Side-chain swaps in a minibinder and what its target prefers

The target is a carboxypeptidase regulatory-like domain-containing protein from unclassified Roseateles.

Target sequence: MRQNAAILALALMPMTVHAKCGELTYLLEGQIEDRSGRPAAGALVGASWMEGGQPAGPAIAVADRAGRYRLSVQFRPNDDMPLQGEACADRLDRVGVVAYLGRQRSTPIQVSISGIRQQLPKLRIDGASVSP

Starting binder: DDDDKFFKLAQIVAKKKQDIQQKLYRKLSKYANKNGNPIEIFEIFMEVINDKFNKLEEKYTELPDDDDDDDDD

The predicted pose of the binder on its target:
Amino acid sequence: MRQNAAILALALMPMTVHAKCGELTYLLEGQIEDRSGRPAAGALVGASWMEGGQPAGPAIAVADRAGRYRLSVQFRPNDDMPLQGEACADRLDRVGVVAYLGRQRSTPIQVSISGIRQQLPKLRIDGASVSP
Amino acid sequence: DDDDKFFKLAQIVAKKKQDIQQKLYRKLSKYANKNGNPIEIFEIFMEVINDKFNKLEEKYTELPDDDDDDDDD
């Protein structure tokens, strides 16, 4: 019965080939310390990244009593591909991360991402936030 | 035990408006790509989010303990 679907399949194939890429969930973990090197319990952590040349985020987390946090980054691969049949090969490459504890913050860092689950460099709360 | 409730509540509050904040951040960043620096927009956005988070923390620590009458002496 699908033999005469060649005409209908041509009409439907562009939609199948052009299906949107699914989101990828990255789990990024790390630890925050205060200026004294103690766990920064309750610190607010934010991350930003790029999707198709556009900024994305922020992803938000709060550090636990041990100063540990987990960021869940929902990354949307770029699906602006040439013509047809393109794999969704785009991946999260880098994230910018900053942490706050009260009115203080860390120096923002940029981190290269190489896996779906990754440990980020330790952050230290070392400056005043620039709050208006 | 009360510390555990606070940290869980803080995480819920931090995530409660996250989809709205992400939509707004994406719109502001699109305009900034035309006219400005998107990295500055991220830092400004995080400063605003942190200020609201701190105000919510102060509000929760300011409330009397509902089940707990000991003063903190």

Every structure and outcome here is a computed prediction, and none has been measured in an experiment.

Step 1. The Met46→Pro/Asn50→Arg change in the binder is predicted to hurt binding. In the starting design, our first incumbent, Met46 lies against target Gly46, Pro58, Ile60, Val98 and Tyr100, while Asn50 touches target Leu44 and Tyr100 and hydrogen-bonds to the Gly102 backbone. The variant cannot be placed reliably on the target. Proline may disrupt the binder's second helix, but arginine could share the blame.

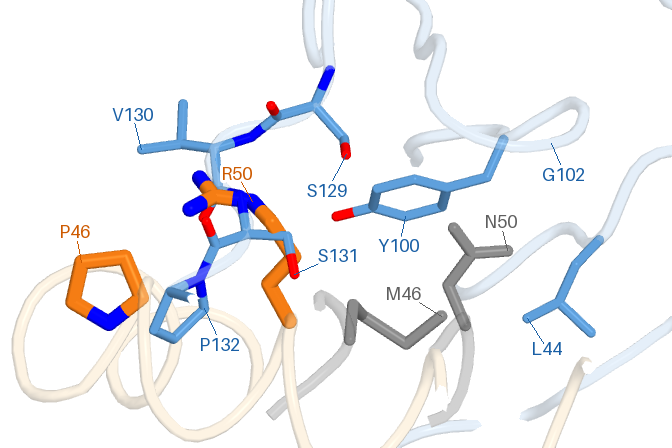
Met46→Pro/Asn50→Arg is laid onto the earlier pose, with old side chains gray, new ones orange, and target residues including Leu44, Tyr100 and Gly102 blue. In every panel, a dashed line is a polar contact in that particular model; the text counts only contacts that most of the models share.

Step 2. According to the prediction, Asp3→Met/Glu47→Leu makes the binder no better or worse at holding the target. Met3 gives up a salt bridge to target Arg65, which binder Asp1 takes over. Leu47 still touches target Val130 but loses glutamate's polar links, including those to target Tyr100 and Arg105. These seem dispensable in this setting, and the incumbent stays.

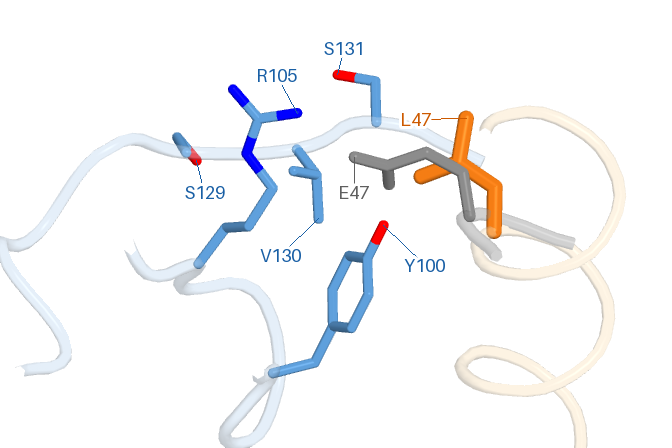
Glu47→Leu is shown with target Tyr100, Arg105, Ser129 and Val130.

Step 3. The change is Phe42→Tyr/Ile49→Val, and the modelled hold on the target is looser. Binder Phe42 covers target Gly46, Ala47, Ser48, Pro58 and Val98, and Ile49 meets target Ile60. The variant has no dependable bound arrangement, so we can only suspect that an added hydroxyl fits this largely nonpolar patch poorly, or that valine is too short. Neither swap is kept.

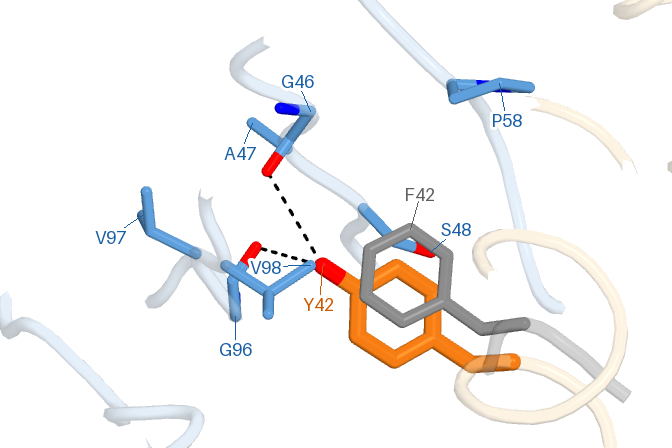
Phe42→Tyr is shown with target Gly46, Ala47, Ser48, Pro58 and Val98.

Step 4. With Ser29→His/Glu43→Ile, the binder is predicted to bind more tightly. His29, on the first helix, rests on target Pro55 as serine did. Ile43 trades a salt bridge with target Arg105 for contact with target Val98, while still touching Pro108. Nonpolar packing plausibly suits this spot better than charge, though the swaps are not tested apart. Both enter the new incumbent.

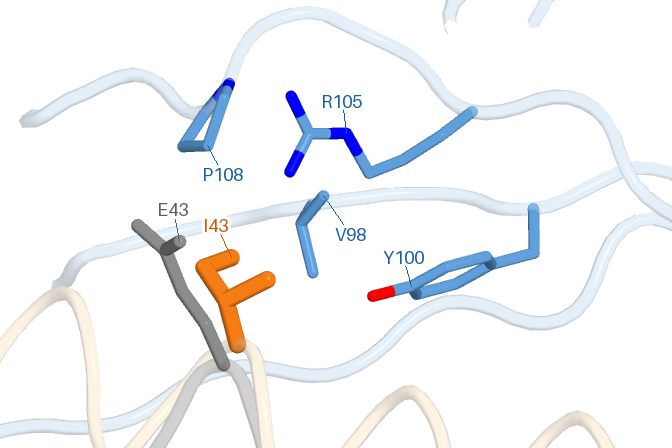
Glu43→Ile is shown with target Val98, Tyr100, Arg105 and Pro108.

Step 5. What Gln11→Asn/Ala14→Leu does, basically, is boost predicted binding by a wide margin. Asn11 preserves glutamine's contact with target Val62, including the hydrogen bond to its backbone. Nearby on the first helix, Ala14 only grazes the target, whereas Leu14 settles onto target Ile60 and Ala61. Filling space over this hydrophobic strand is a likely benefit, although Asn11 may also contribute. Both are carried forward.

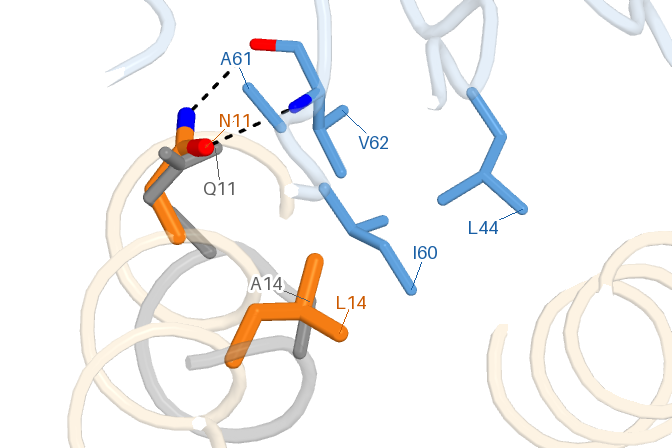
Gln11→Asn/Ala14→Leu is shown with target Leu44, Ile60, Ala61 and Val62.

Step 6. The bottom line on Arg26→His/Phe42→Met is much poorer predicted binding. His26 removes a positive charge from near target Arg76 but finds no lasting partner. Met42 stays on roughly the same patch as phenylalanine, losing target Gly46, and the binder shifts position. A flat ring may cover these small strand residues better than a flexible chain, though either swap could be responsible. The incumbent stands.

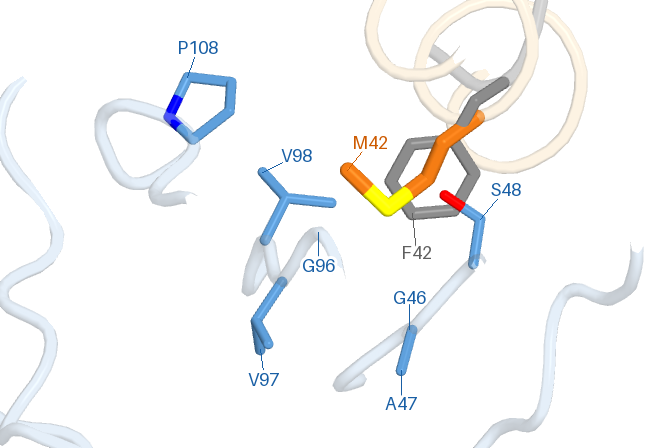
Phe42→Met is shown with target Gly46, Ala47, Ser48, Gly96 and Val98.

Step 7. The Asp1→Glu/Glu47→Tyr change is computed to be about neutral for binding. Glu1 loses aspartate's salt bridge to target Arg65. In this incumbent Glu47 simply leans on target Tyr100, which Tyr47 only brushes. The ring seems to find little to hold, and the terminal salt bridge seems to matter little. Neither swap is retained.

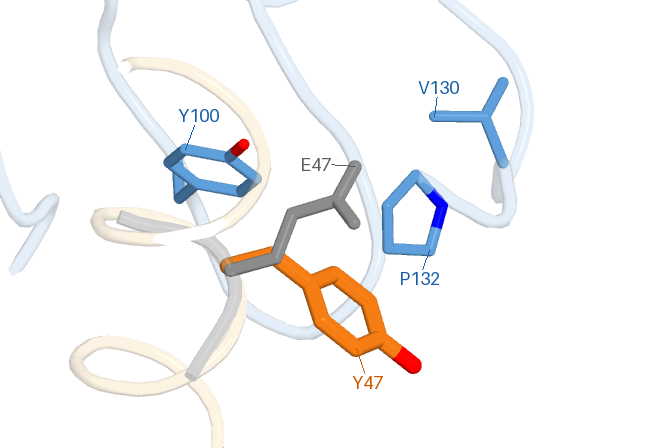
Glu47→Tyr is shown with target Tyr100, Val130 and Pro132.

Step 8. According to the prediction, Phe7→Tyr/Phe53→Val leaves the binder about as good at holding the target. Tyr7 covers target Ala41, Gly42, Val62 and Asp64 just as phenylalanine does. Val53 loses target Val62 and hardly reaches Leu44, suggesting that a large ring is not essential at binder position 53. The incumbent is unchanged.

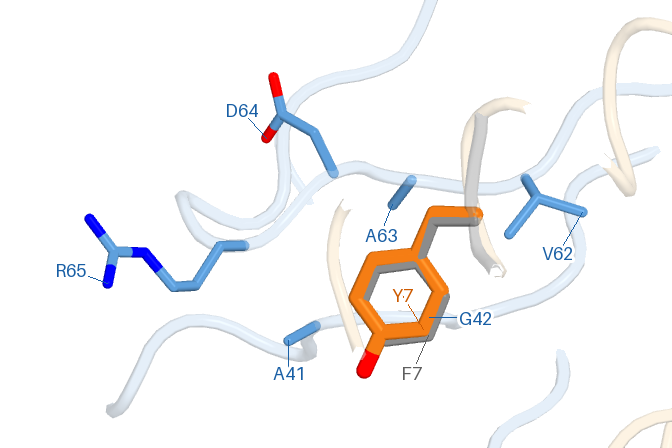
Phe7→Tyr is shown with target Ala41, Gly42, Val62 and Asp64.

Step 9. The change is Phe7→Tyr/Phe53→Tyr, and the expected hold is neither tighter nor looser. Both rings keep their partners, and Tyr53 adds a hydrogen bond to the backbone of target Gly42. Polar groups must give up water to pair with each other, which may explain why the new bond brings no evident gain. The variant is set aside.

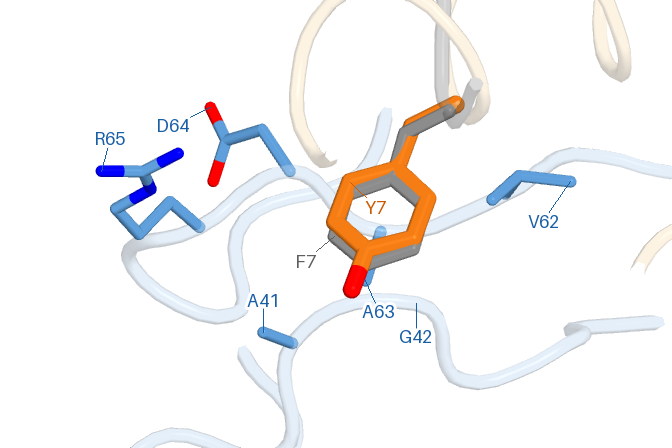
Phe7→Tyr appears beside target Ala41, Gly42, Val62, Asp64 and Arg65.

Step 10. With Asp4→Tyr/Ile43→Trp, the modelled binder binds far less tightly. Tyr4 touches target Arg65 as aspartate does. Trp43 keeps target Pro108 but loses Val98, and binder Met46 loses that valine too. Tryptophan may be too bulky to let the second helix sit closely, although its effect is not isolated. We keep the incumbent.

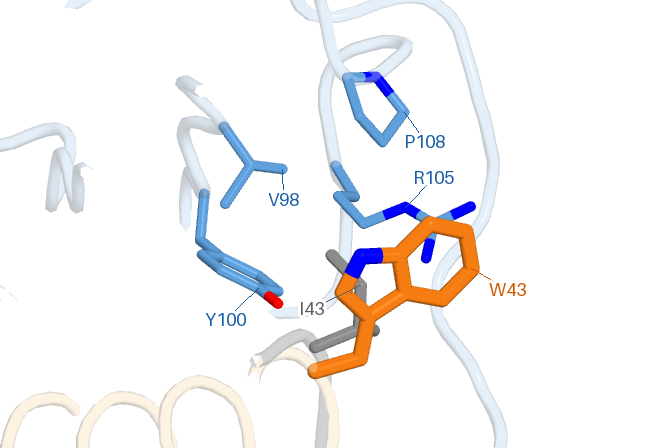
Ile43→Trp is shown with target Val98, Tyr100, Arg105 and Pro108.

Step 11. What Phe45→Arg/Ile49→Val does is sharply reduce predicted binding. Arg45 still meets target Pro58 and Val49 still meets target Ile60, so the direct contacts explain little. Elsewhere, binder Gln22 and Tyr25 lose their hydrogen bonds to the target. Placing a charge and a smaller side chain over this nonpolar surface is a plausible cost. Both swaps are dropped.

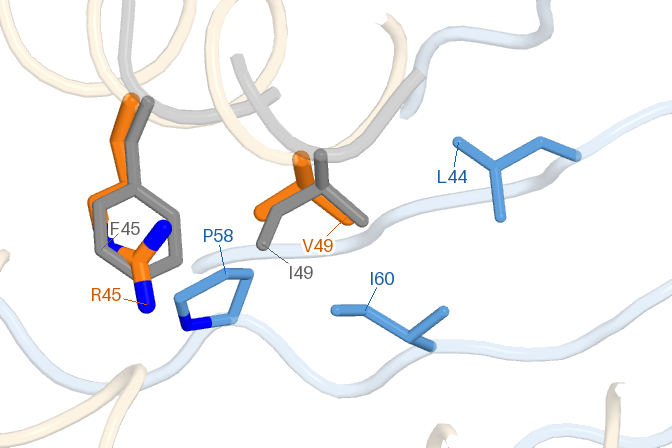
Phe45→Arg/Ile49→Val is shown with target Leu44, Pro58 and Ile60.

Step 12. The bottom line on Asp3→Met/Glu47→Asp is improved binding in the prediction. Binder position 3 has no persistent contact before or after. Where Glu47 merely rests on target Tyr100, Asp47 hydrogen-bonds to it through both backbone and side chain, forms a salt bridge with target Arg105 and touches Val130. The contacts point to the shorter acid as the better fit, without proving it. Both swaps join the incumbent.

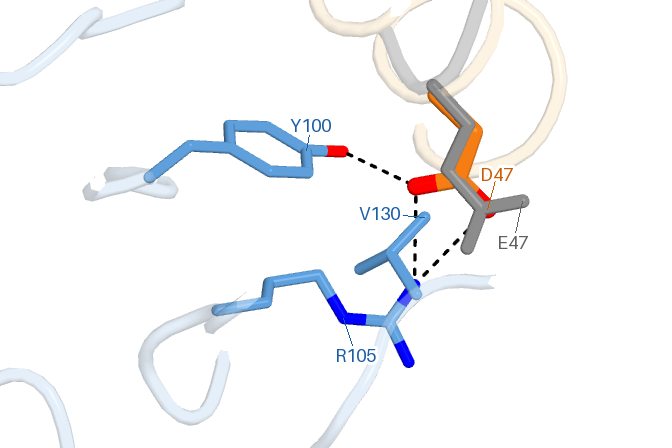
Glu47→Asp is shown with target Tyr100, Arg105 and Val130.

Step 13. The Gln22→Ile/Phe45→Leu change is predicted to hurt binding badly. Binder Gln22 lies on target Gly57 and hydrogen-bonds to the Pro58 backbone, while isoleucine scarcely reaches either. Leu45 still touches target Pro58, but binder Met46 no longer does. Poorer coverage of this target loop, from either swap or both, may account for the loss. The incumbent remains.

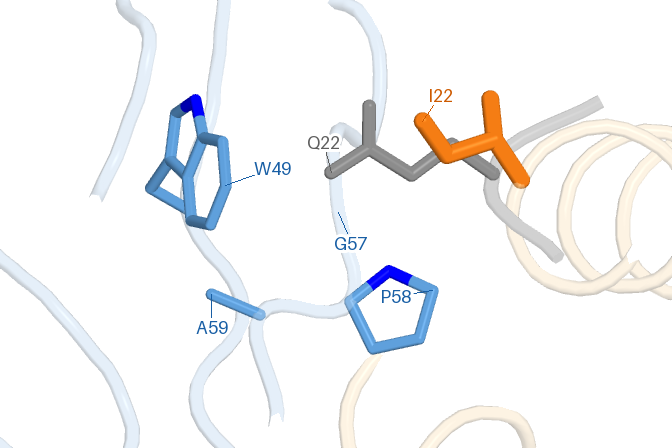
Gln22→Ile is shown with target Trp49, Gly57, Pro58 and Ala59.

Step 14. According to the prediction, Ala10→Leu/Asp51→Tyr makes the binder much worse at holding the target. Ala10 skims target Val62 and Asp51 touches target Pro132, but neither replacement keeps a consistent contact. Binder Phe7 also loses target Val62, perhaps through crowding by leucine. These modest differences do not fully explain so large a drop. Neither swap is kept.

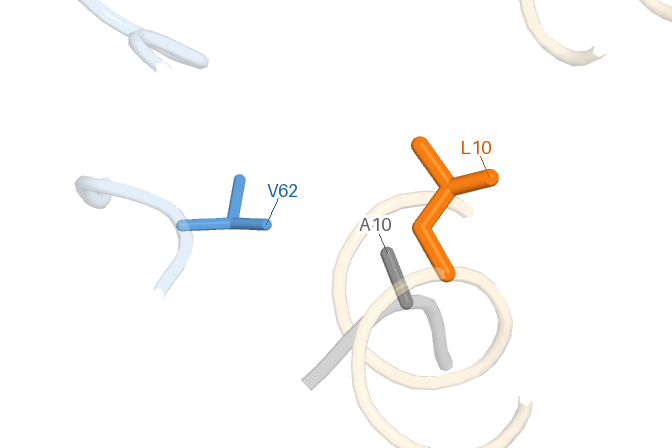
Ala10→Leu is shown with target Val62.

Step 15. The change is Phe7→Tyr/Met46→Asn, and the computed hold is far looser. Tyr7 keeps most of phenylalanine's partners. Asn46 retains target Val98 and Tyr100 but loses target Gly46, Pro58 and Ile60. Since Tyr7 is tolerated in steps 8 and 9, the likelier cause is a short polar side chain in the hydrophobic middle of the interface. The incumbent stays.

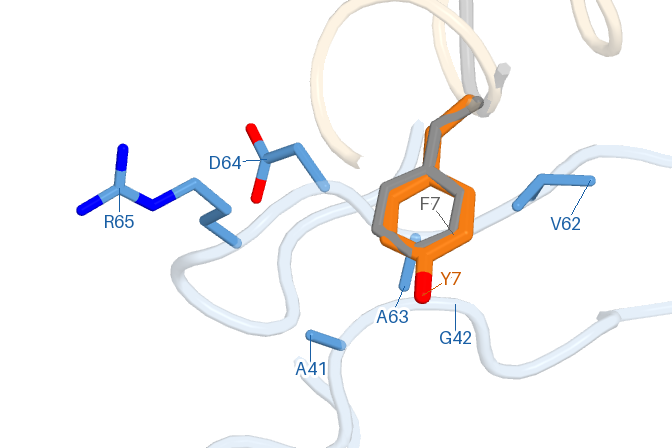
Phe7→Tyr is drawn with target Ala41, Gly42, Val62 and Asp64.

Step 16. With Phe7→Tyr/Gln21→Ile, the binder is expected to bind more tightly. Tyr7 reproduces phenylalanine's contacts, while Ile21 sits against target Pro58, which glutamine only grazes. Given the earlier neutral results with Tyr7, this nonpolar contact is the more probable source of the gain. Binder Tyr25 loses its hydrogen bond to target Ser48, so that bond seems dispensable. Both swaps are carried forward.

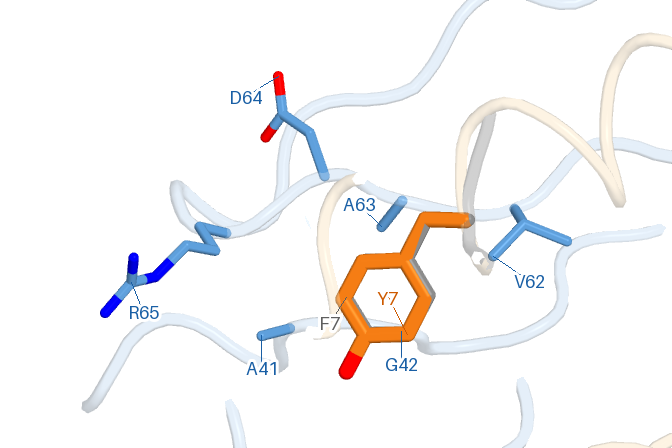
Phe7→Tyr is seen alongside target Ala41, Gly42, Val62 and Asp64.

Step 17. What Asp4→Glu/Gln22→Met does, basically, is leave predicted binding as it was. Glu4 has less contact with target Arg65 than aspartate has. Met22 loses the hydrogen bond to target Pro58 but keeps Gly57 and reaches Trp49, so new packing may offset the missing bond. The incumbent is retained.

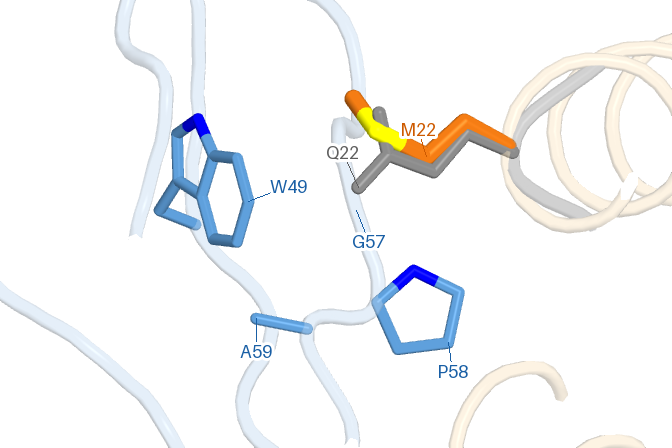
Gln22→Met is shown with target Trp49, Gly57, Pro58 and Ala59.

The best design overall is the incumbent from step 16, which has a confidently modelled interface and is predicted to bind far better than the start. It carries Asp3→Met/Phe7→Tyr/Gln11→Asn/Ala14→Leu/Gln21→Ile/Ser29→His/Glu43→Ile/Glu47→Asp.

Final binder: DDMDKFYKLANIVLKKKQDIIQKLYRKLHKYANKNGNPIEIFIIFMDVINDKFNKLEEKYTELPDDDDDDDDD

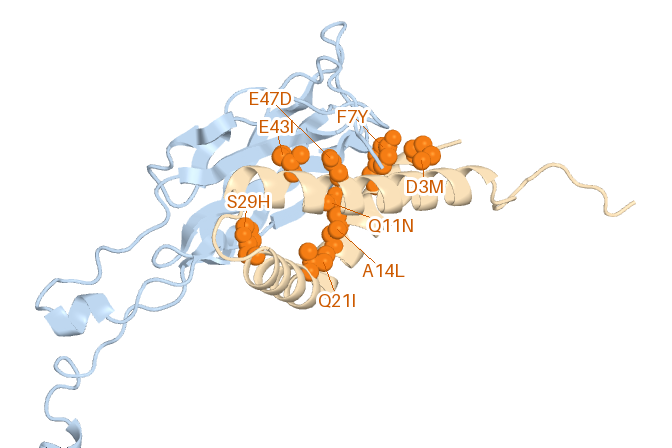
The whole final complex shows the target in pale blue and the binder in pale orange, with side chains that differ from the start as orange spheres.

For this target, the predictions favor close nonpolar coverage of its Pro58, Ile60 and Val98. On the binder's second helix, that means a phenyl ring at 42, a medium-sized hydrophobic residue such as isoleucine at 43, and a long nonpolar chain such as methionine at 46, supported by Phe45 and Ile49. On the first helix, Leu14 and Ile21 extend that surface, and either phenylalanine or tyrosine serves at 7. Because the swaps come in pairs, these individual preferences remain inferences.

Around that core, the favored designs keep well-placed polar groups: an amide at binder position 11 for the backbone of target Val62, and aspartate at 47 for target Tyr100 and Arg105. Binder position 22 seems to need the reach of glutamine or methionine, while 53 accepts both smaller and more polar side chains.

The predictions disfavor variants with proline or a short polar residue at binder position 46, tyrosine or methionine at 42, tryptophan at 43, arginine or leucine at 45, valine at 49, or added bulk at 10 and 51. They do not consistently reward an extra hydrogen bond or salt bridge, so fit over the target's nonpolar surface comes first.